# An antibody Fv against the helical face of a DUF305 protein

One target glutamate sits where the two antibody chains meet, with a phenylalanine from each against it and a light-chain lysine pairing with its charge. It lies on a helical surface, rich in glutamates and lysines, of the DUF305 domain-containing protein from Caulifigura coniformis.

Target sequence, possibly one domain of the protein: MVKSMSEMNDMMAKHLGKKDPEFEKRFIDLMIPHHEGAVVMAQQALKEANRPELKKMAEEIIAAQEKEIEQLKKWRRDWYGQKQP

Starting Fv: VH: DVQLQESGPSLVKPSQTLSLTCSVTGDSVKNIDLSWIRKFPGNRLEYMGYVFDDGSPFYNPSLKSRISITRDTSKNQYYLDLNSVTTEDTATYYCANFPFKYWGQGTLVTVSA VL: DIVLTQSPATLSVTPGNSVSLSCRASQSVRNKLHWYQQKSHESPRLLIKFASILESGIPSRFSGSGSGTDFTLSINSVETEDFGMYFCQQNHDMLRTFGGGTKLEIK

The structures and binding effects described here all come from computed predictions, and none has been measured. Numbering runs sequentially along each chain, without an antibody numbering scheme. Binder residues are marked heavy or light, and unmarked residues belong to the target. Each trial is compared with its parent, the best design up to that point.

## The light-chain loops and the edges of the site

Trial 1 makes the swap light I53Y in CDR-L2, where the isoleucine rests against Gln43, Leu46 and Lys47. The variant is predicted to bind far worse and is dropped. It has no reliably modelled position on the target, so its contacts cannot be read. Plausibly the tyrosine ring is too bulky for this patch.

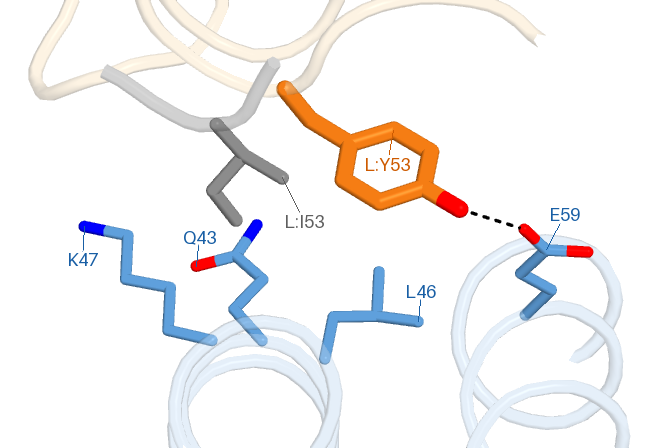
Light I53Y beside target Gln43, Leu46, Lys47 and Glu59, with the old side chain in gray, the new one in orange and target residues in blue. Dashes in these pictures mark polar contacts in a single prediction; a bond that most other predictions lack is treated as absent in the text.

Trial 2 pairs heavy I32T with light D93E. The isoleucine only grazes Lys67, and the aspartate has no lasting partner on the target. Predicted binding is about the same, and the parent stays. Neither new residue holds a contact, which may explain the tolerance. Elsewhere, light Met94 picks up Lys73 and heavy Asp54 stops packing against Gln71.

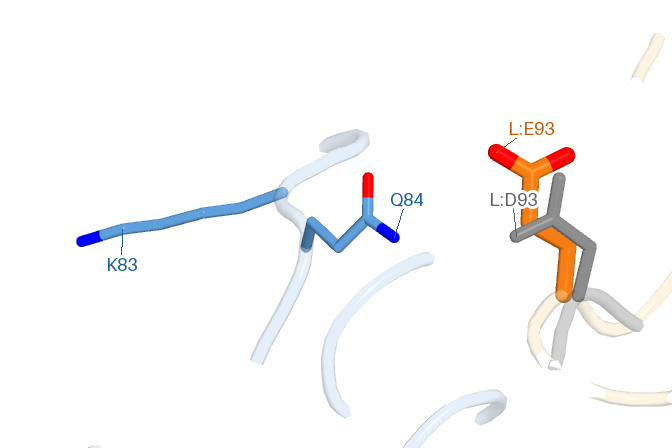
Light D93E with target Lys83 and Gln84.

Trial 3 tries light R30K in CDR-L1, where the arginine lies near the similarly positive Lys73. The swap is expected to be neutral and is not kept. The lysine avoids that close approach but finds no stable contact, suggesting that the repulsion costs little.

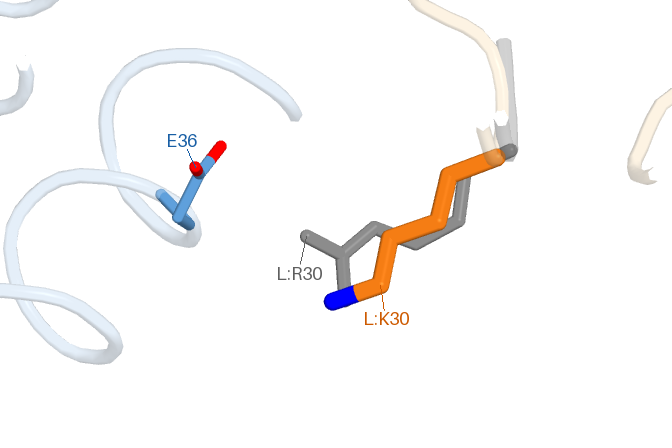
Light R30K with target Glu36.

Trial 4 replaces the same arginine through light R30L and adds heavy F98W in CDR-H3, where the phenylalanine lies against Glu66. The result is a comparable predicted binder, so the parent stands. Tryptophan keeps the Glu66 contact and leucine sits clear of the target. The larger ring apparently fits without adding much.

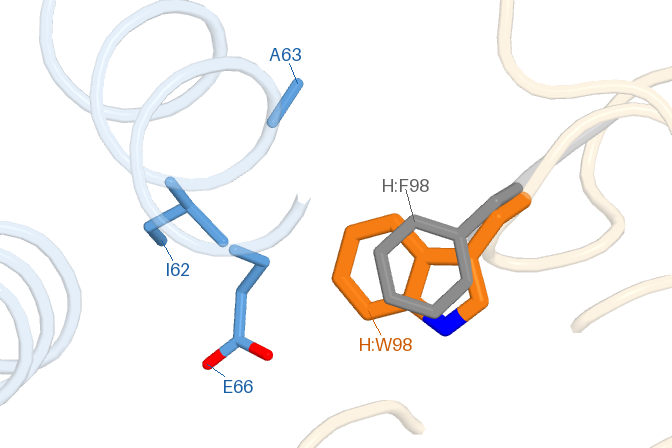
Heavy F98W with target Ile62, Ala63 and Glu66.

Trial 5, light M94G, removes a CDR-L3 side chain that lies along Lys74 and Arg77. Predicted binding hardly moves, and the swap is left behind. Glycine loses both contacts, while light Asn91 gains a hydrogen bond to Glu66. Either the changes offset each other or the methionine contributes little.

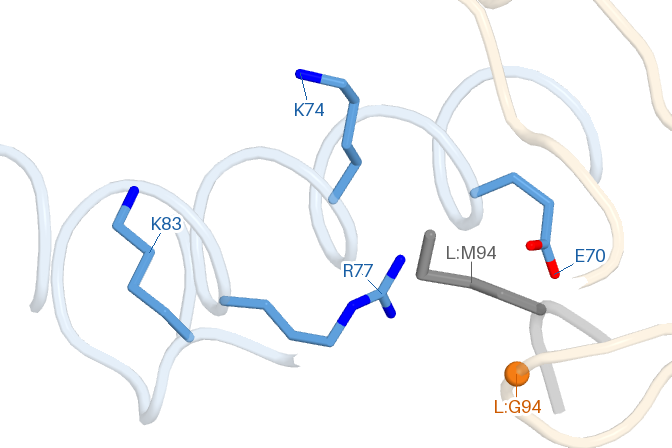
Light M94G with target Glu70, Lys74, Arg77 and Lys83.

## The central helix: Glu66, Lys67 and Glu70

Trial 6 makes heavy P99M in CDR-H3, at a proline with no consistent target contact. The variant is a better predicted binder and becomes the parent. Methionine settles against Glu66, heavy Phe98 reaches Lys67 and Glu70, and heavy Asp33 forms a salt bridge with Lys67. Heavy Asp53 and heavy Asp54 give up their hydrogen bonds to Gln71. Replacing a rigid proline with a long, flexible residue probably both adds packing and lets the heavy chain seat differently on the helix.

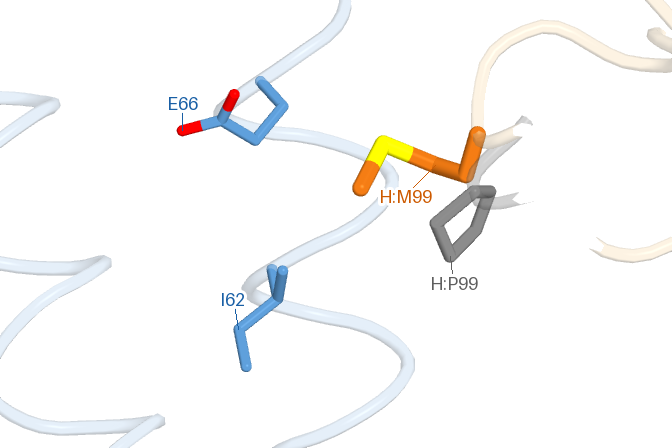
Heavy P99M with target Ile62 and Glu66.

Trial 7 combines heavy D53N, heavy S56M and heavy P57F in CDR-H2. In the parent, the aspartate forms a salt bridge with Lys67, the serine hydrogen-bonds to Lys74, and the proline just brushes Lys74. Together the swaps are expected to help, and all three carry forward.

Asparagine holds Lys67 through a hydrogen bond, methionine spreads across Glu70, Gln71 and Lys74, and the new phenylalanine remains marginal. Heavy Tyr50 gains packing and a hydrogen bond at Glu70 relative to the parent. Heavy Phe52 trades Gln71 and Lys74 for Lys67, and heavy Phe98 leaves Glu66. Covering the carbon stems of long polar side chains is a likely benefit, though no single swap can take the credit.

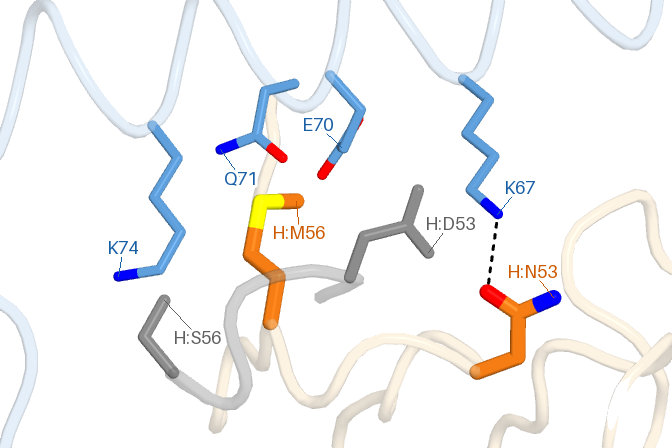
Heavy S56M and heavy D53N with target Lys67, Glu70, Gln71 and Lys74.

Trial 8 joins heavy F57G to light R96D. The phenylalanine skims Lys74, while the CDR-L3 arginine forms a salt bridge with Glu70. This is a far poorer predicted binder, and it is discarded. No dependable complex emerges to show new contacts. Facing Glu70 with another acid is a probable cause, although glycine may also loosen CDR-H2.

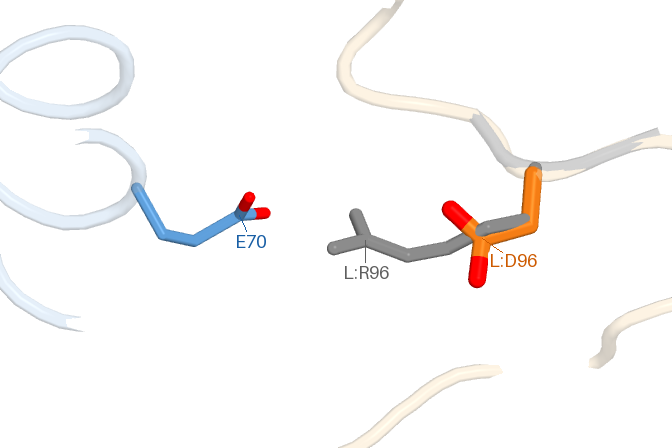
Light R96D with target Glu70, the variant overlaid on the parent's pose.

Trial 9 tests heavy Y50D, at a tyrosine that both leans on Glu70 and hydrogen-bonds to it. The swap is expected to hurt greatly, so tyrosine stays. Aspartate makes no lasting contact, heavy Met56 loses Glu70, and light Ser52 loses its hydrogen bond to Lys47. New packing of heavy Phe98 on Glu66 and light Phe50 on Val39 does not compensate. A short acid presumably offers Glu70 neither the ring's cover nor the hydroxyl's hydrogen bond.

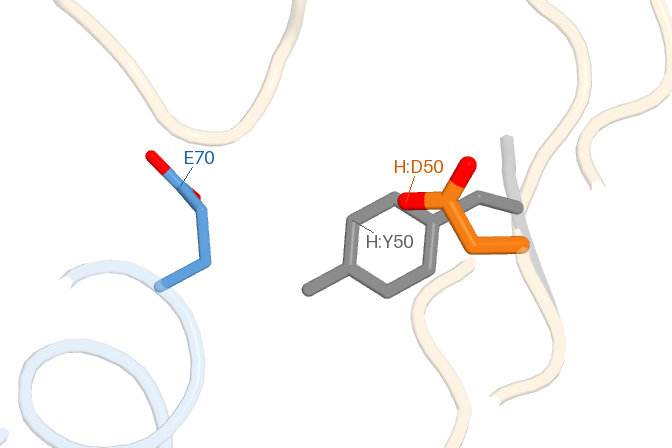
Heavy Y50D with target Glu70.

Trial 10 makes heavy N53L, replacing the asparagine that hydrogen-bonds to Lys67. The variant is predicted to bind worse and is set aside. Leucine, similar in size but nonpolar, does not engage the target. Since both aspartate and asparagine reach Lys67 from here, the position seems to need an oxygen for the lysine's amino group.

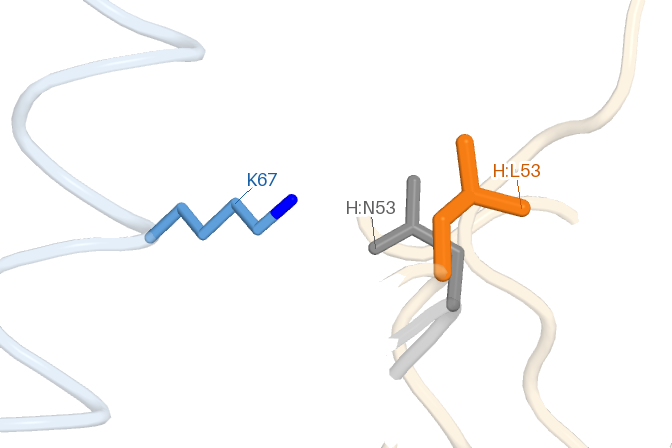
Heavy N53L with target Lys67.

Trial 11 turns to CDR-H1 with heavy D33N, where the aspartate lies against Lys67 and forms a salt bridge with it. The outcome is a poorer predicted binder, and the parent remains. Asparagine keeps only a glancing contact with the lysine. Because the shape changes so little, the missing negative charge is the likely reason.

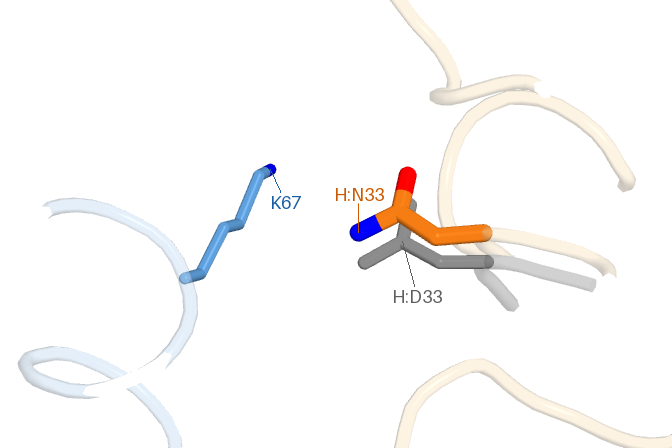
Heavy D33N with target Lys67.

Trial 12 lengthens that same Lys67 partner with heavy D33E and adds heavy F98L, at a ring now resting on Glu70. The pair is predicted to bind far worse and is not adopted. Glutamate keeps the packing and salt bridge, and leucine contacts Lys67 instead of Glu70. However, heavy Asn53 loses its bond to Lys67, light Met94 loses its packing on Glu70, and light Lys32 comes near the like-charged Lys73. A longer acid, a missing ring or both may disturb the local fit.

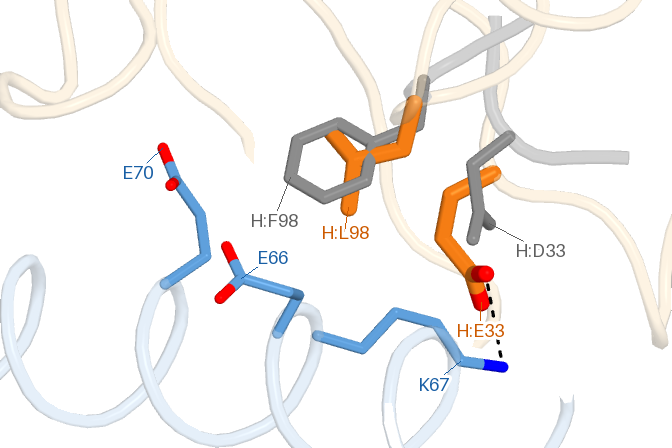
Heavy F98L and heavy D33E with target Glu66, Lys67 and Glu70.

## CDR-L2 and the Lys47 patch

Trial 13 brings together light S52W, light I53D and light R96K. The serine hydrogen-bonds to Lys47, the isoleucine covers Gln43, Leu46 and Lys47, and the arginine pairs with Glu70. The combination is expected to hurt, and none of it is retained.

Tryptophan lies against Gln43 and Lys47, and lysine preserves the Glu70 bridge, but aspartate scarcely reaches Leu46. Light Lys49 also loses its salt bridge with Glu59, and light Met94 comes off Glu70. Losing the nonpolar cover on Leu46 is a reasonable explanation, though the trial does not isolate it.

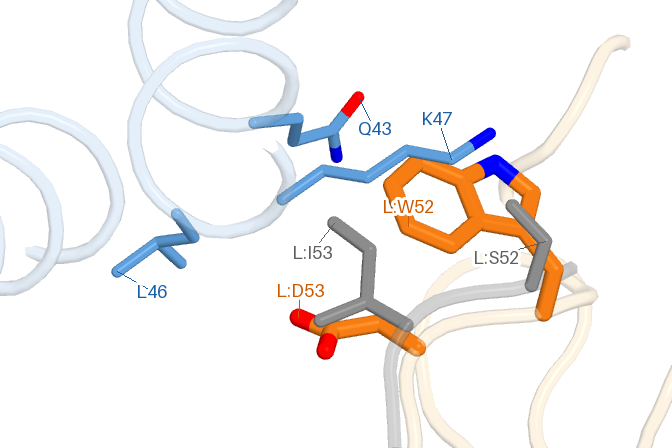
Light S52W and light I53D with target Gln43, Leu46 and Lys47.

Trial 14 couples heavy F100L with light S52D. The CDR-H3 phenylalanine has no regular target contact, and the serine has its hydrogen bond to Lys47. The variant is predicted to bind better and becomes the parent with both swaps. Aspartate turns the hydrogen bond into a salt bridge, while leucine stays off the target. The charge pair is the visible explanation, but an indirect contribution from the leucine cannot be excluded.

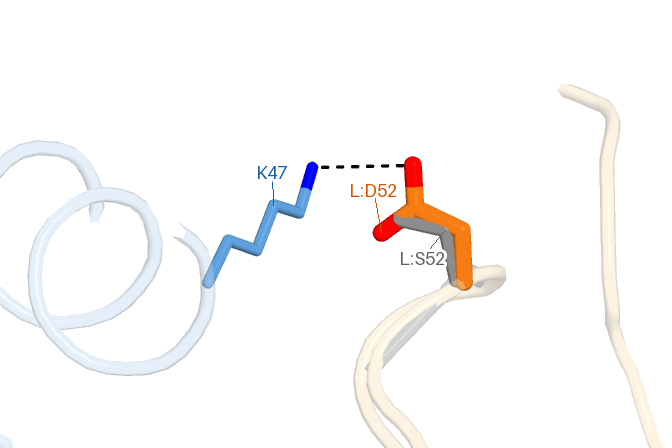
Light S52D with target Lys47.

## CDR-L3 and the neighboring heavy loops

Trial 15 combines heavy D33E, light N91D and light D93N. Heavy Asp33 packs and pairs with Lys67, light Asn91 hydrogen-bonds to Glu66, and light Asp93 has no stable partner. The result is a poorer predicted binder, leaving the parent in place.

Light Asp91 now sets a negative charge beside Glu66, and light Asn93 remains unengaged. Heavy Glu33 keeps its Lys67 contacts, but heavy Asn53 loses its hydrogen bond, as in trial 12. That recurrence suggests the longer acid displaces its neighbor, and repulsion at Glu66 may add to the cost.

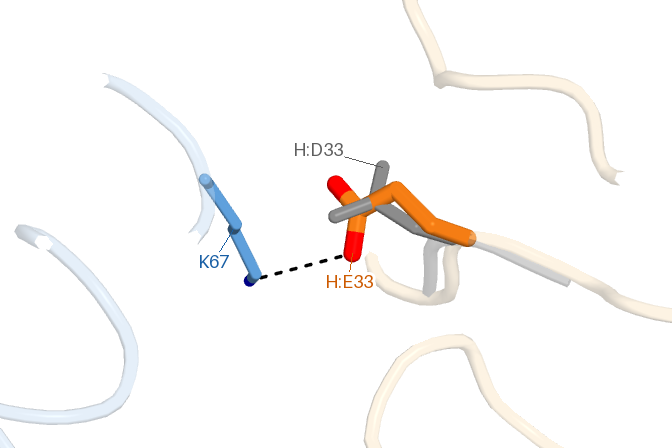
Heavy D33E with target Lys67.

Trial 16 makes heavy D54N and light H92D. The aspartate lightly touches Gln71, and the histidine has a backbone hydrogen bond with Lys73. Predicted binding is essentially unchanged, and neither swap is kept. Asparagine gains a hydrogen bond to Gln71, and the Lys73 bond survives. A backbone contact can tolerate a new side chain, and the added bond may do little more than replace one to water.

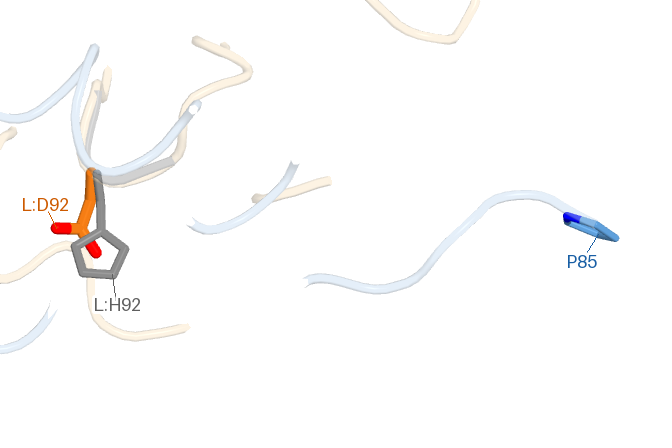
Light H92D with target Pro85.

Trial 17 removes two CDR-H2 rings through heavy F52L and heavy F58G. The first lies against Lys67 and Glu70, and the second just reaches Arg77. The swaps are expected to hurt and are dropped. Leucine contacts Lys67 and Gln71, and glycine has no lasting contact. Although heavy Met99 gains Ala63, Glu70 loses its packing with light Met94 and its salt bridge with light Arg96. One or both rings probably help organize the contacts around Glu70.

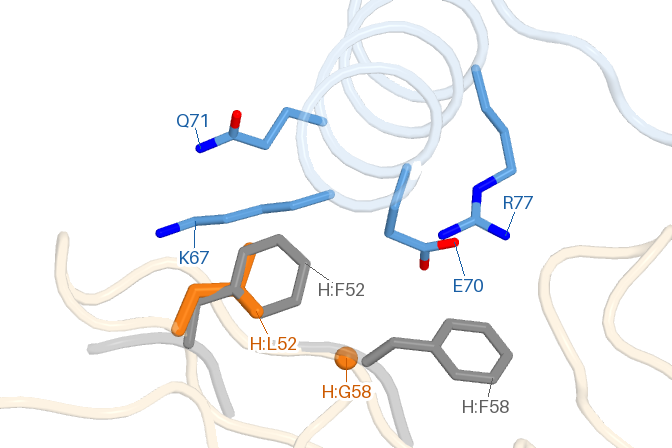
Heavy F52L and heavy F58G with target Lys67, Glu70, Gln71 and Arg77.

## The whole interface

The best design overall comes from trial 14 and carries heavy D53N, S56M, P57F, P99M and F100L, together with light S52D. It is a far better predicted binder than the starting Fv, and its interface is modelled with confidence.

Final Fv: VH: DVQLQESGPSLVKPSQTLSLTCSVTGDSVKNIDLSWIRKFPGNRLEYMGYVFNDGMFFYNPSLKSRISITRDTSKNQYYLDLNSVTTEDTATYYCANFMLKYWGQGTLVTVSA VL: DIVLTQSPATLSVTPGNSVSLSCRASQSVRNKLHWYQQKSHESPRLLIKFADILESGIPSRFSGSGSGTDFTLSINSVETEDFGMYFCQQNHDMLRTFGGGTKLEIK

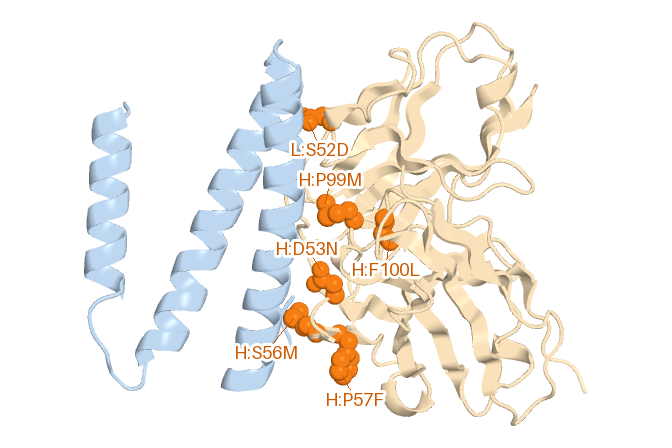
The final complex, with the target in pale blue, the binder in pale orange and side chains that differ from the start as orange spheres.

The predictions favor a binder that pairs with the charged tips of this target's side chains while covering their stems. At Lys67, that means a short acid at heavy 33 and a hydrogen-bond acceptor at heavy 53. At Glu70, it means tyrosine at heavy 50 and probably a positive charge at light 96. Aromatic rings at heavy 52 and 98 and methionine at heavy 56 supply the surrounding cover, although their support comes from combined swaps. Glu66 is best served by methionine at heavy 99, alongside light Asn91 and the untested light Lys32 and light Phe50.

On the neighboring helix, the favored arrangement is a compact nonpolar residue at light 53 over Leu46, with aspartate at light 52 facing Lys47. Light 30 and light 94 appear tolerant in the starting design, and extra hydrogen bonds to Gln71 show no clear benefit.

The predictions argue against a bulky ring at light 53, a nonpolar residue at heavy 53, and neutralizing or, less certainly, lengthening heavy Asp33. They also disfavor designs that place acids at heavy 50, light 91 or light 96, where the binder faces Glu66 and Glu70.